The antibody Fv studied here covers a mostly helical patch on an HMA domain-containing protein from Lapidilactobacillus. One helix presents serine, glutamine and acidic side chains, a second contributes a methionine, and the adjoining loops add alanine, cysteine and tyrosine.

Target sequence: MEQLTITLEPLACQSCFEQIQDALEQQPGVGEVAAYFKTNKLVIQFNLKSTSDAELEKVVTSMGYNVAKTSVAR

Starting design: VH: QITLKESGPTLVKPTQTLTLTCTVSGFSLTSANVHWIRQPPGKALEWLGVISILGVQRYNAAFMSRLTITKDNSKNQVVLTMNNMDPVDTATYYCARDLPGRPAFDYWGQGTLVTVSS VL: DIQMTQSPSSLSASVGDRVTITCKASQDVNDVMAWYQQKPGKAPKLLIYDASTRHTGVPDRFSGSGYGTDFTFTISSLQPEDIATYFCQQHYSKPFTFGQGTKLEIK

Computed backbone of the complex, before any changes:
């Protein structure tokens, strides 16, 4: 599994953050999603055969949330 | 004009299943989340659950064993199913929407009173 | 769950009066607080979101303030059409929770 870290623009509500986490957990090829509300980060374990970092970022932006940056670790 | 309207039975017997339909107009279910909220007579509003723009559900833990929320984007409908109704579930049931990144219910349905009695 | 304690439960005031309603959250909700108006037999209507931002089309006499746990809703000059029940609601964390409401009447 690869690891994607998404840093969001700051959000005032935990419920908004949970909504994003729930949507990512429903995506094909996604394993665990760790949400770090205090640092505005989502850490996503994913399978490159089923999805990509670009597709997962698009899930977040398609929900209307702003992504500040991303990084991928192997 | 943005509208939401609840429809379904107004009287349910104990142990029966309640099914309510929220029909929306003036916006797409792919651009807003729809929530179910109820108000027992003389009591505060209670949030029941949500279905997101991507079809992901989240439920209030107090009701989660009895609730299902589904939607059909092409029909502009969100459906609440609540099993094993009890007289304490007597309430006015509302659907309401929020937008991603805007944490408030900006439009509500008129509500429908559901009475649970034998 | 975050409890919302709203006061007063009812209020009677004259046209032109300043009306103040308070809401206290049992936990920090930042500014993620909304205020609604509901008239008998009608849908709730959003007035204020993010503690102090008026929703589109809401008259200037309605305002809100607060951050954290203590929130205030104010009608600066009460009008006859403002007879309603008013609710606070936190949208910070699920489950979303509401105050029990303040029933506002005109003397």

All structures and binding changes described here are computed predictions, not measurements. Residues are numbered sequentially along each chain, not by an antibody scheme. Each trial is compared with the parent, the best design so far, which at first is the starting design.

## Trial 1

Would mutating heavy-chain Pro100 to Trp make binding weaker or stronger?

Prediction: Weaker, most likely. In the parent, this CDR-H3 proline rests against target Met63 and Tyr65. The variant cannot be placed reliably on the target, perhaps because tryptophan is too bulky or the loop needs proline's rigidity.

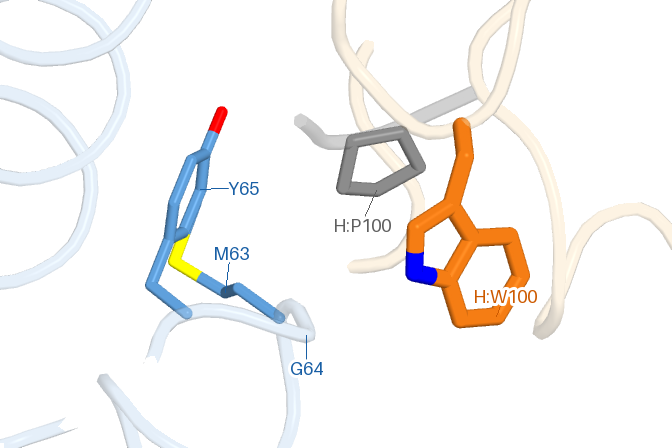
Heavy-chain Pro100 (gray) to Trp (orange), overlaid on the parent's pose, with target Met63, Gly64 and Tyr65 in blue. Here and below, any dashes link polar atoms that lie close in one sampled model; the text follows the consensus of the predictions, so the two can differ.

## Trial 2

Is it true that heavy-chain Gly101 to Phe plus light-chain Tyr92 to Ala would leave binding unaffected?

Prediction: No, binding is expected to drop. The glycine's backbone hydrogen-bonds to target Tyr65, while the light-chain tyrosine touches target Ala12, Cys13, Gln14 and Phe37. No dependable pose emerges for the variant, and either mutation could be responsible.

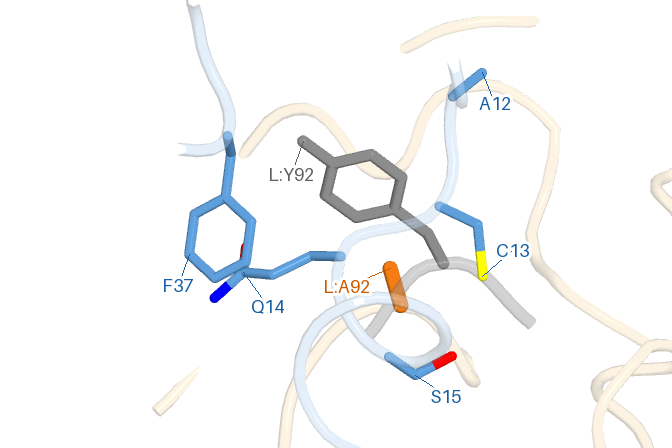
Light-chain Tyr92 to Ala, with target Ala12 through Ser15 and Phe37.

## Trial 3

Assume heavy-chain Val56 to Lys is introduced. Is binding predicted to drop?

Prediction: Yes, it is predicted to drop. The valine lies against target Asp22, Ala23 and Gln26. The variant's pose is uncertain, but a long, charged side chain may fit poorly against this helix despite the nearby acid.

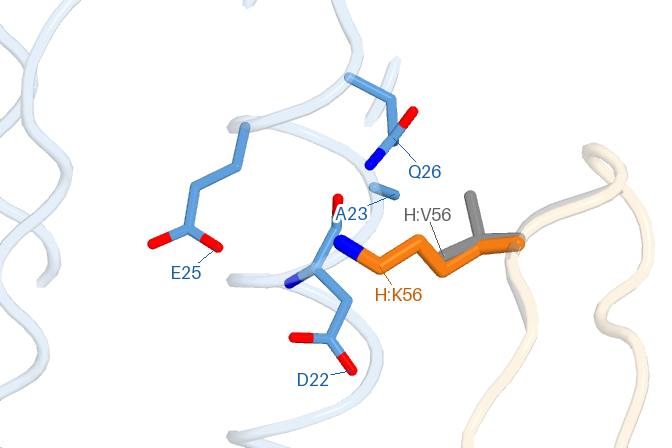
Heavy-chain Val56 to Lys, overlaid on the parent's pose, with target Asp22, Ala23, Glu25 and Gln26.

## Trial 4

Would heavy-chain Arg58 to Val hurt the binder's grip?

Prediction: Yes, it should weaken binding. The arginine forms salt bridges with target Glu18 and Asp22. A short, neutral valine cannot make these, which probably explains the loss, though the new interface is not reliably modelled.

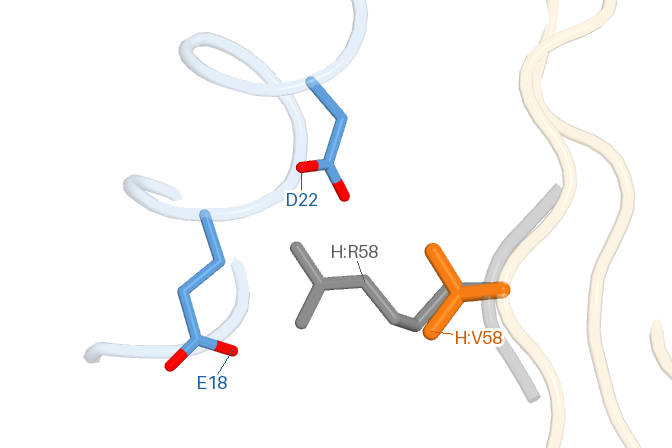
Heavy-chain Arg58 to Val, with target Glu18 and Asp22.

## Trial 5

What happens to binding with light-chain Val32 to Tyr?

Prediction: It likely goes down. This CDR-L1 valine nestles against Ala12 and Cys13 in a target loop. The variant has no trustworthy pose, possibly because an aromatic ring overfills the space.

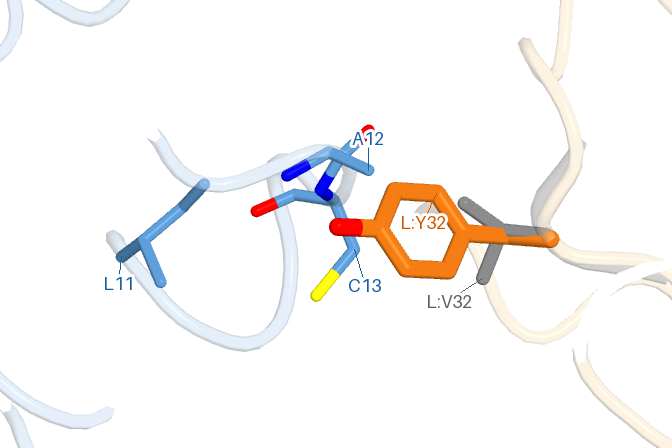
Light-chain Val32 to Tyr, overlaid on the parent's pose, with target Leu11, Ala12 and Cys13.

## Trial 6

Does heavy-chain Ile53 to Met plus light-chain Val32 to Phe raise binding?

Prediction: It doesn't; it lowers predicted binding. The isoleucine touches target Met63, and the valine target Ala12 and Cys13. The new contacts are uncertain. Crowding by the ring would agree with trial 5, but the two effects cannot be separated.

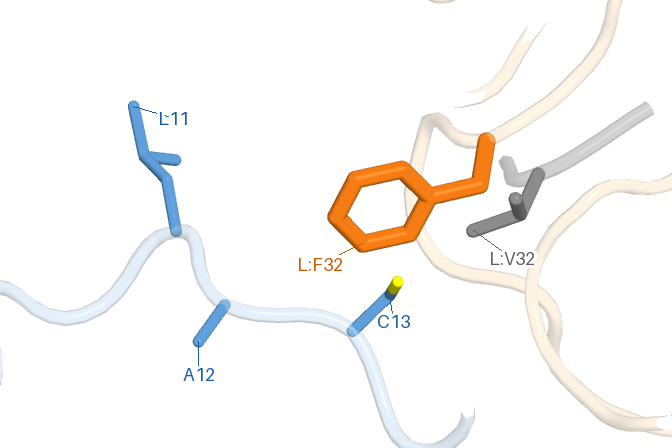
Light-chain Val32 to Phe, with target Leu11, Ala12 and Cys13.

## Trial 7

Would heavy-chain Pro103 to Tyr plus light-chain Asp31 to Pro make binding weaker or stronger?

Prediction: Weaker, most likely. The parent's proline sits on target Cys13, and its aspartate only grazes target Ala12. The variant finds no convincing placement. Removing or adding a proline can reshape a loop, so either mutation may contribute.

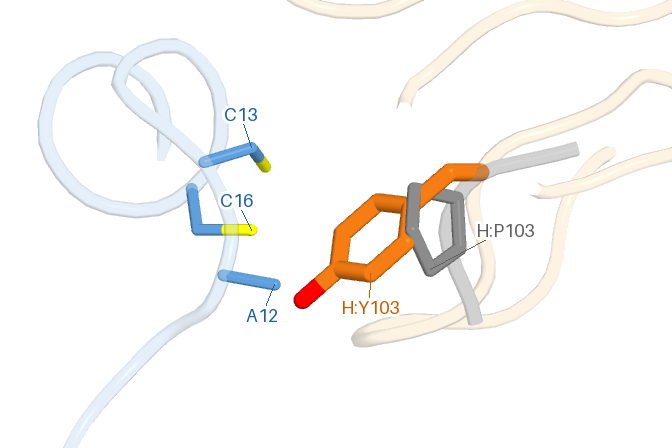
Heavy-chain Pro103 to Tyr, with target Ala12, Cys13 and Cys16.

## Trial 8

Is it true that light-chain His91 to Trp would leave binding unaffected?

Prediction: No, binding is expected to fall. The histidine makes a backbone hydrogen bond to target Ser15. A larger ring adds nothing to such a bond and may crowd its neighbours, although the variant's pose is too doubtful to confirm this.

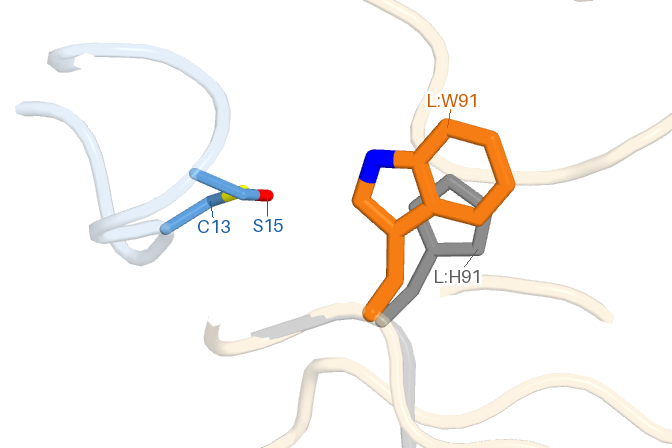
Light-chain His91 to Trp, with target Cys13 and Ser15.

## Trial 9

Suppose light-chain Val32 to Met is introduced. Is binding predicted to drop?

Prediction: Yes, a drop is predicted. No reliable pose shows what replaces valine's contacts with target Ala12 and Cys13. Flexible methionine fares poorly just as the aromatics do, suggesting that space here is limited.

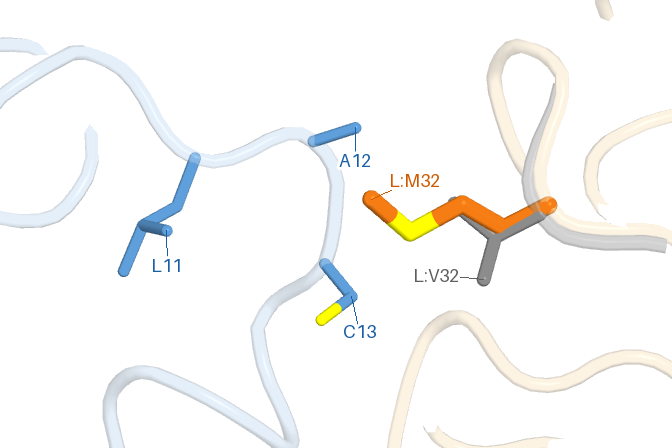
Light-chain Val32 to Met, overlaid on the parent's pose, with target Leu11, Ala12 and Cys13.

## Trial 10

Would heavy-chain Asn33 to Tyr plus light-chain Asn30 to Lys hurt the binder's grip?

Prediction: Yes, binding should weaken. The heavy-chain asparagine hydrogen-bonds to target Gln19, and the light-chain one to the backbone of target Ala12. Longer side chains may disturb either site, but the variant's geometry is unclear and neither mutation is tested alone.

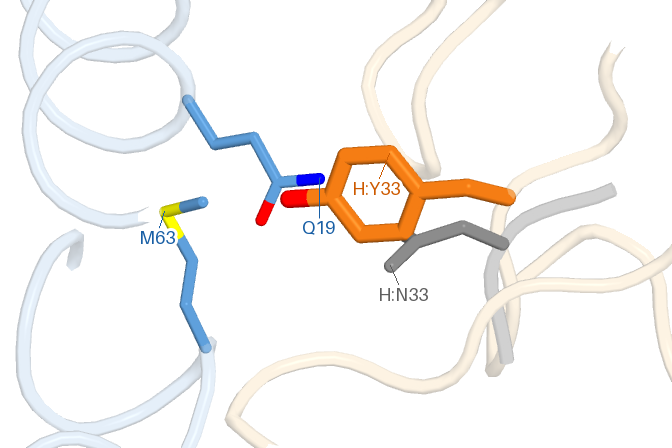
Heavy-chain Asn33 to Tyr, with target Gln19 and Met63.

## Trial 11

What happens to binding with heavy-chain Pro103 to Trp?

Prediction: It likely goes down. Proline's compact ring meets target Cys13, whereas the tryptophan variant cannot be positioned with confidence. Together with trial 7, this suggests that a large aromatic suits neither the space nor the loop's shape.

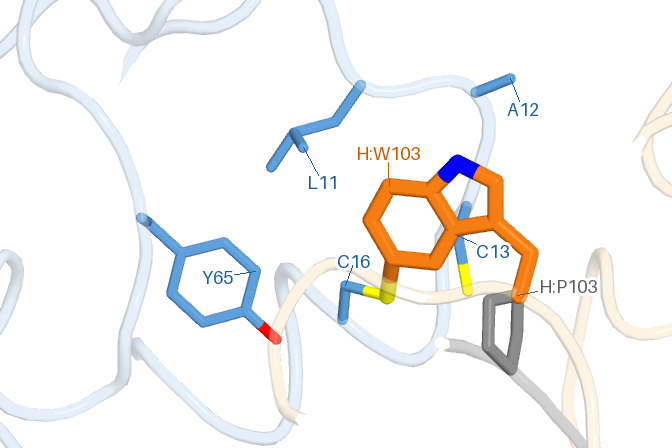
Heavy-chain Pro103 to Trp, with target Leu11, Ala12, Cys13, Cys16 and Tyr65.

## Trial 12

Does heavy-chain Val56 to Ser raise binding?

Prediction: It doesn't; predicted binding is about flat, and the parent stays. Serine keeps contact with target Asp22 and Gln26 but loses Ala23. Elsewhere, light-chain Lys94 gains a salt bridge to target Glu18, while heavy-chain Asn33 loses its bond to target Gln19. The site seems to tolerate a small side chain better than the lysine of trial 3.

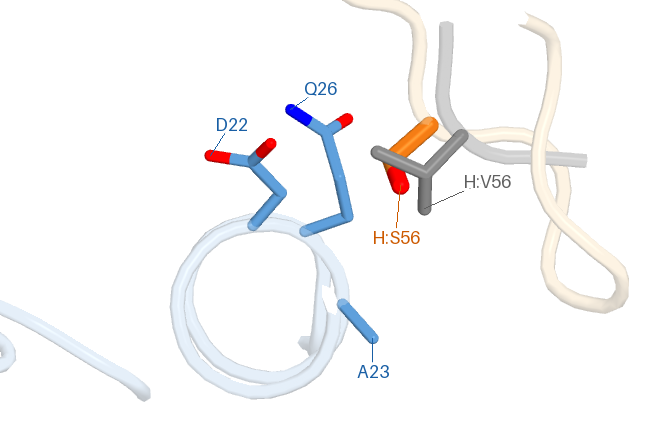
Heavy-chain Val56 to Ser, with target Asp22, Ala23 and Gln26.

## Trial 13

Would light-chain Lys94 to Phe make binding weaker or stronger?

Prediction: Much stronger, most likely, and this variant becomes the parent. Lysine hydrogen-bonds to the backbone of target Ser15. Phenylalanine instead spreads across target Ser15, Glu18 and Gln19 and makes a backbone hydrogen bond to that glutamate.

Even polar residues offer carbon atoms for a ring to lie on. This broader packing apparently outweighs three lost contacts: heavy-chain Asn33 with target Gln19, heavy-chain Ile53 with target Met63, and light-chain Tyr92 with target Phe37.

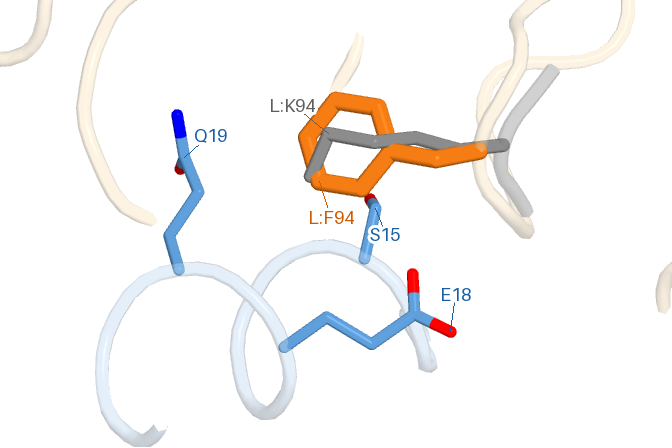
Light-chain Lys94 to Phe, with target Ser15, Glu18 and Gln19.

## Trial 14

Is it true that light-chain Met33 to Val would leave binding unaffected?

Prediction: Yes, modelled binding is essentially unaffected. Neither side chain touches the target consistently, which probably explains the indifference. The parent keeps its methionine.

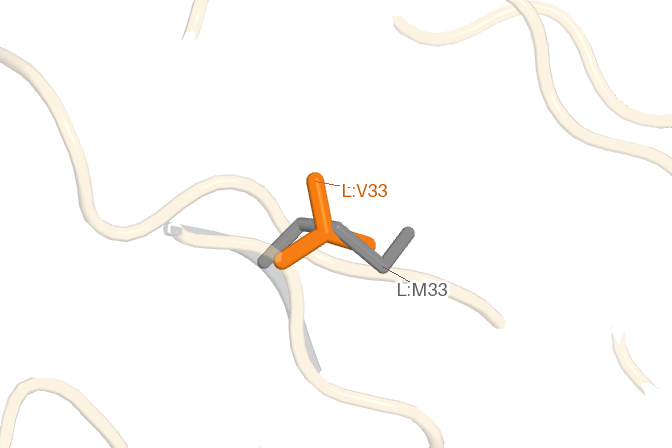
Light-chain Met33 to Val, with no target residue close enough to draw.

## Trial 15

Assume heavy-chain Pro100 to Phe is introduced. Is binding predicted to drop?

Prediction: Yes, it is predicted to drop sharply. Proline contacts target Met63, Gly64 and Tyr65, but phenylalanine reaches only the first two. Light-chain Phe94 also loses its backbone bond to target Glu18, although light-chain Tyr92 gains one to target Ser15. As in trial 1, an aromatic seems unable to reproduce proline's fit.

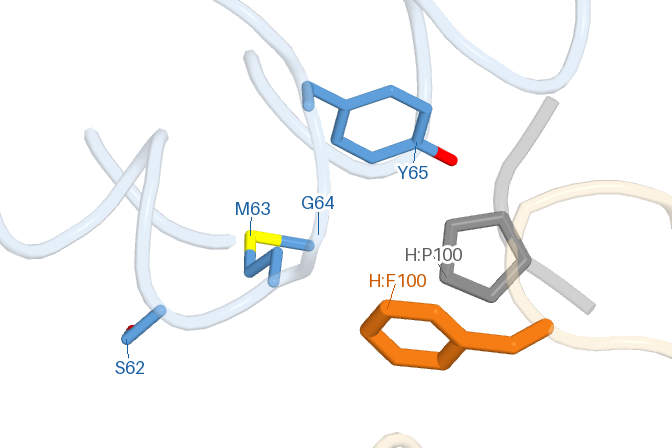
Heavy-chain Pro100 to Phe, with target Ser62 through Tyr65.

## Trial 16

Would light-chain His91 to Gly hurt the binder's grip?

Prediction: No, it should improve it, and the mutation is carried forward. The backbone hydrogen bond to target Ser15 survives without a side chain. Relative to the parent, heavy-chain Gly101 gains a backbone bond to target Tyr65, while light-chain Phe94 loses its own to target Glu18. Less bulk may let the loops settle, which also fits tryptophan's poor showing in trial 8.

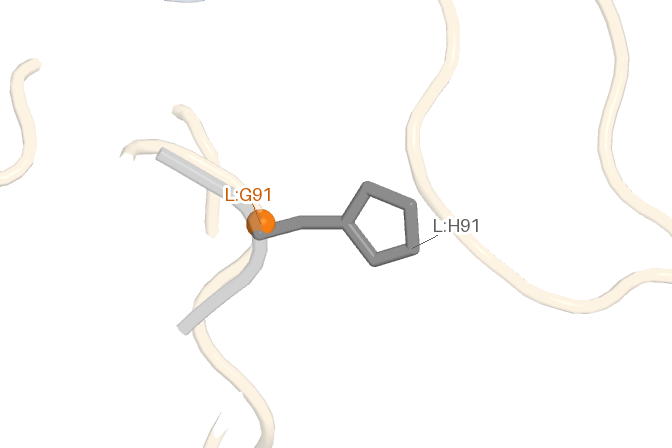
Light-chain His91 to Gly, with no target residue close enough to draw.

## Trial 17

What happens to binding with heavy-chain Gln57 to Thr plus light-chain Asp31 to Ile?

Prediction: It likely goes up, and both mutations join the parent. Isoleucine packs against target Ala12, which aspartate hardly reaches, although light-chain Asn30 loses its bond to that alanine's backbone. Neither the glutamine nor the threonine holds a steady target contact. The new nonpolar contact is a plausible cause, but the paired mutations leave the credit unresolved.

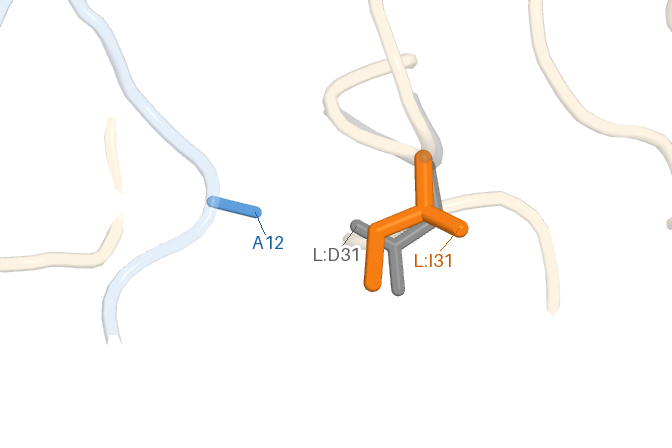
Light-chain Asp31 to Ile, with target Ala12.

## Trial 18

Does light-chain Phe94 to Asn raise binding?

Prediction: It doesn't; it lowers predicted binding greatly, so phenylalanine stays. Asparagine trades the ring's packing across target Ser15, Glu18 and Gln19 for a hydrogen bond to the glutamate, and light-chain Ile31 loses contact with target Ala12. New packing by heavy-chain Ile53 on target Met63 and heavy-chain Arg58 on target Glu18 does not compensate. As in trial 13, covering this helix appears to matter more than a polar side chain's bond.

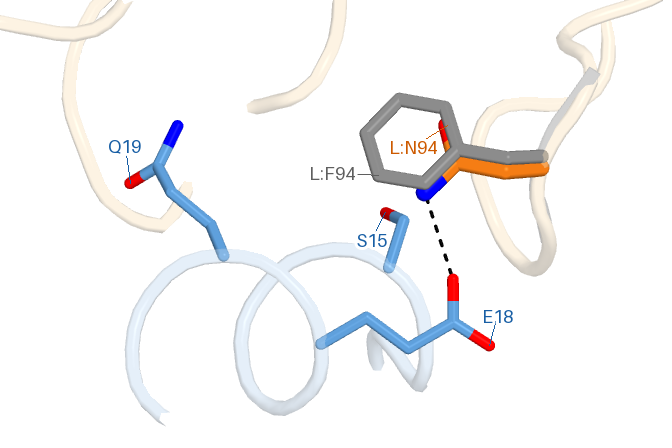
Light-chain Phe94 to Asn, with target Ser15, Glu18 and Gln19.

## What the predictions favor

The best design combines light-chain Lys94 to Phe, His91 to Gly and Asp31 to Ile with heavy-chain Gln57 to Thr. It is predicted to bind far better than the start, with a confidently modelled interface.

Final design: VH: QITLKESGPTLVKPTQTLTLTCTVSGFSLTSANVHWIRQPPGKALEWLGVISILGVTRYNAAFMSRLTITKDNSKNQVVLTMNNMDPVDTATYYCARDLPGRPAFDYWGQGTLVTVSS VL: DIQMTQSPSSLSASVGDRVTITCKASQDVNIVMAWYQQKPGKAPKLLIYDASTRHTGVPDRFSGSGYGTDFTFTISSLQPEDIATYFCQQGYSFPFTFGQGTKLEIK

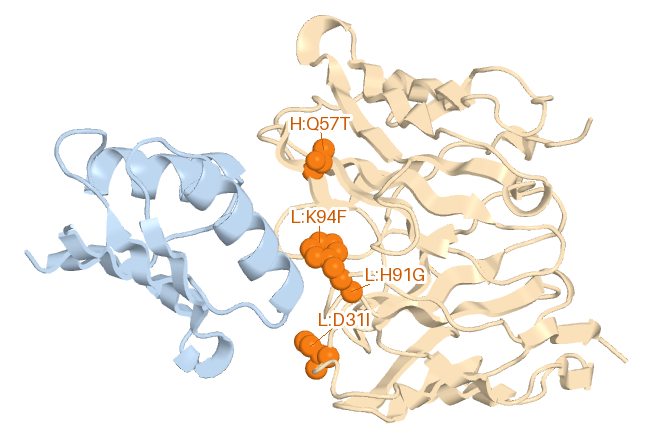
The final complex, with the target pale blue, the binder pale orange and side chains that differ from the start as orange spheres.

In the light chain, the predictions favor an aromatic ring at position 94, lying across target Ser15, Glu18 and Gln19, and minimal bulk at 91. Light-chain Tyr92 bonds backbone to backbone with target Gln14 and Ser15, and light-chain Phe96 rests on the same serine. Against the target's Ala12 and Cys13 loop, they favor compact light-chain Val32, perhaps helped by a nonpolar neighbour at 31.

In the heavy chain, they favor keeping Pro100 and Pro103, with Gly101 supplying a backbone bond to target Tyr65 and heavy-chain Leu54 covering target Ser62 and Met63. Beside target Asp22, they favor a small side chain at heavy-chain position 56 and positively charged arginine at 58.

The changes they argue against are large aromatics at heavy-chain 100 and 103, lysine at heavy-chain 56, loss of the arginine at heavy-chain 58, added bulk at light-chain 32 and 91, and a polar side chain in place of the ring at light-chain 94.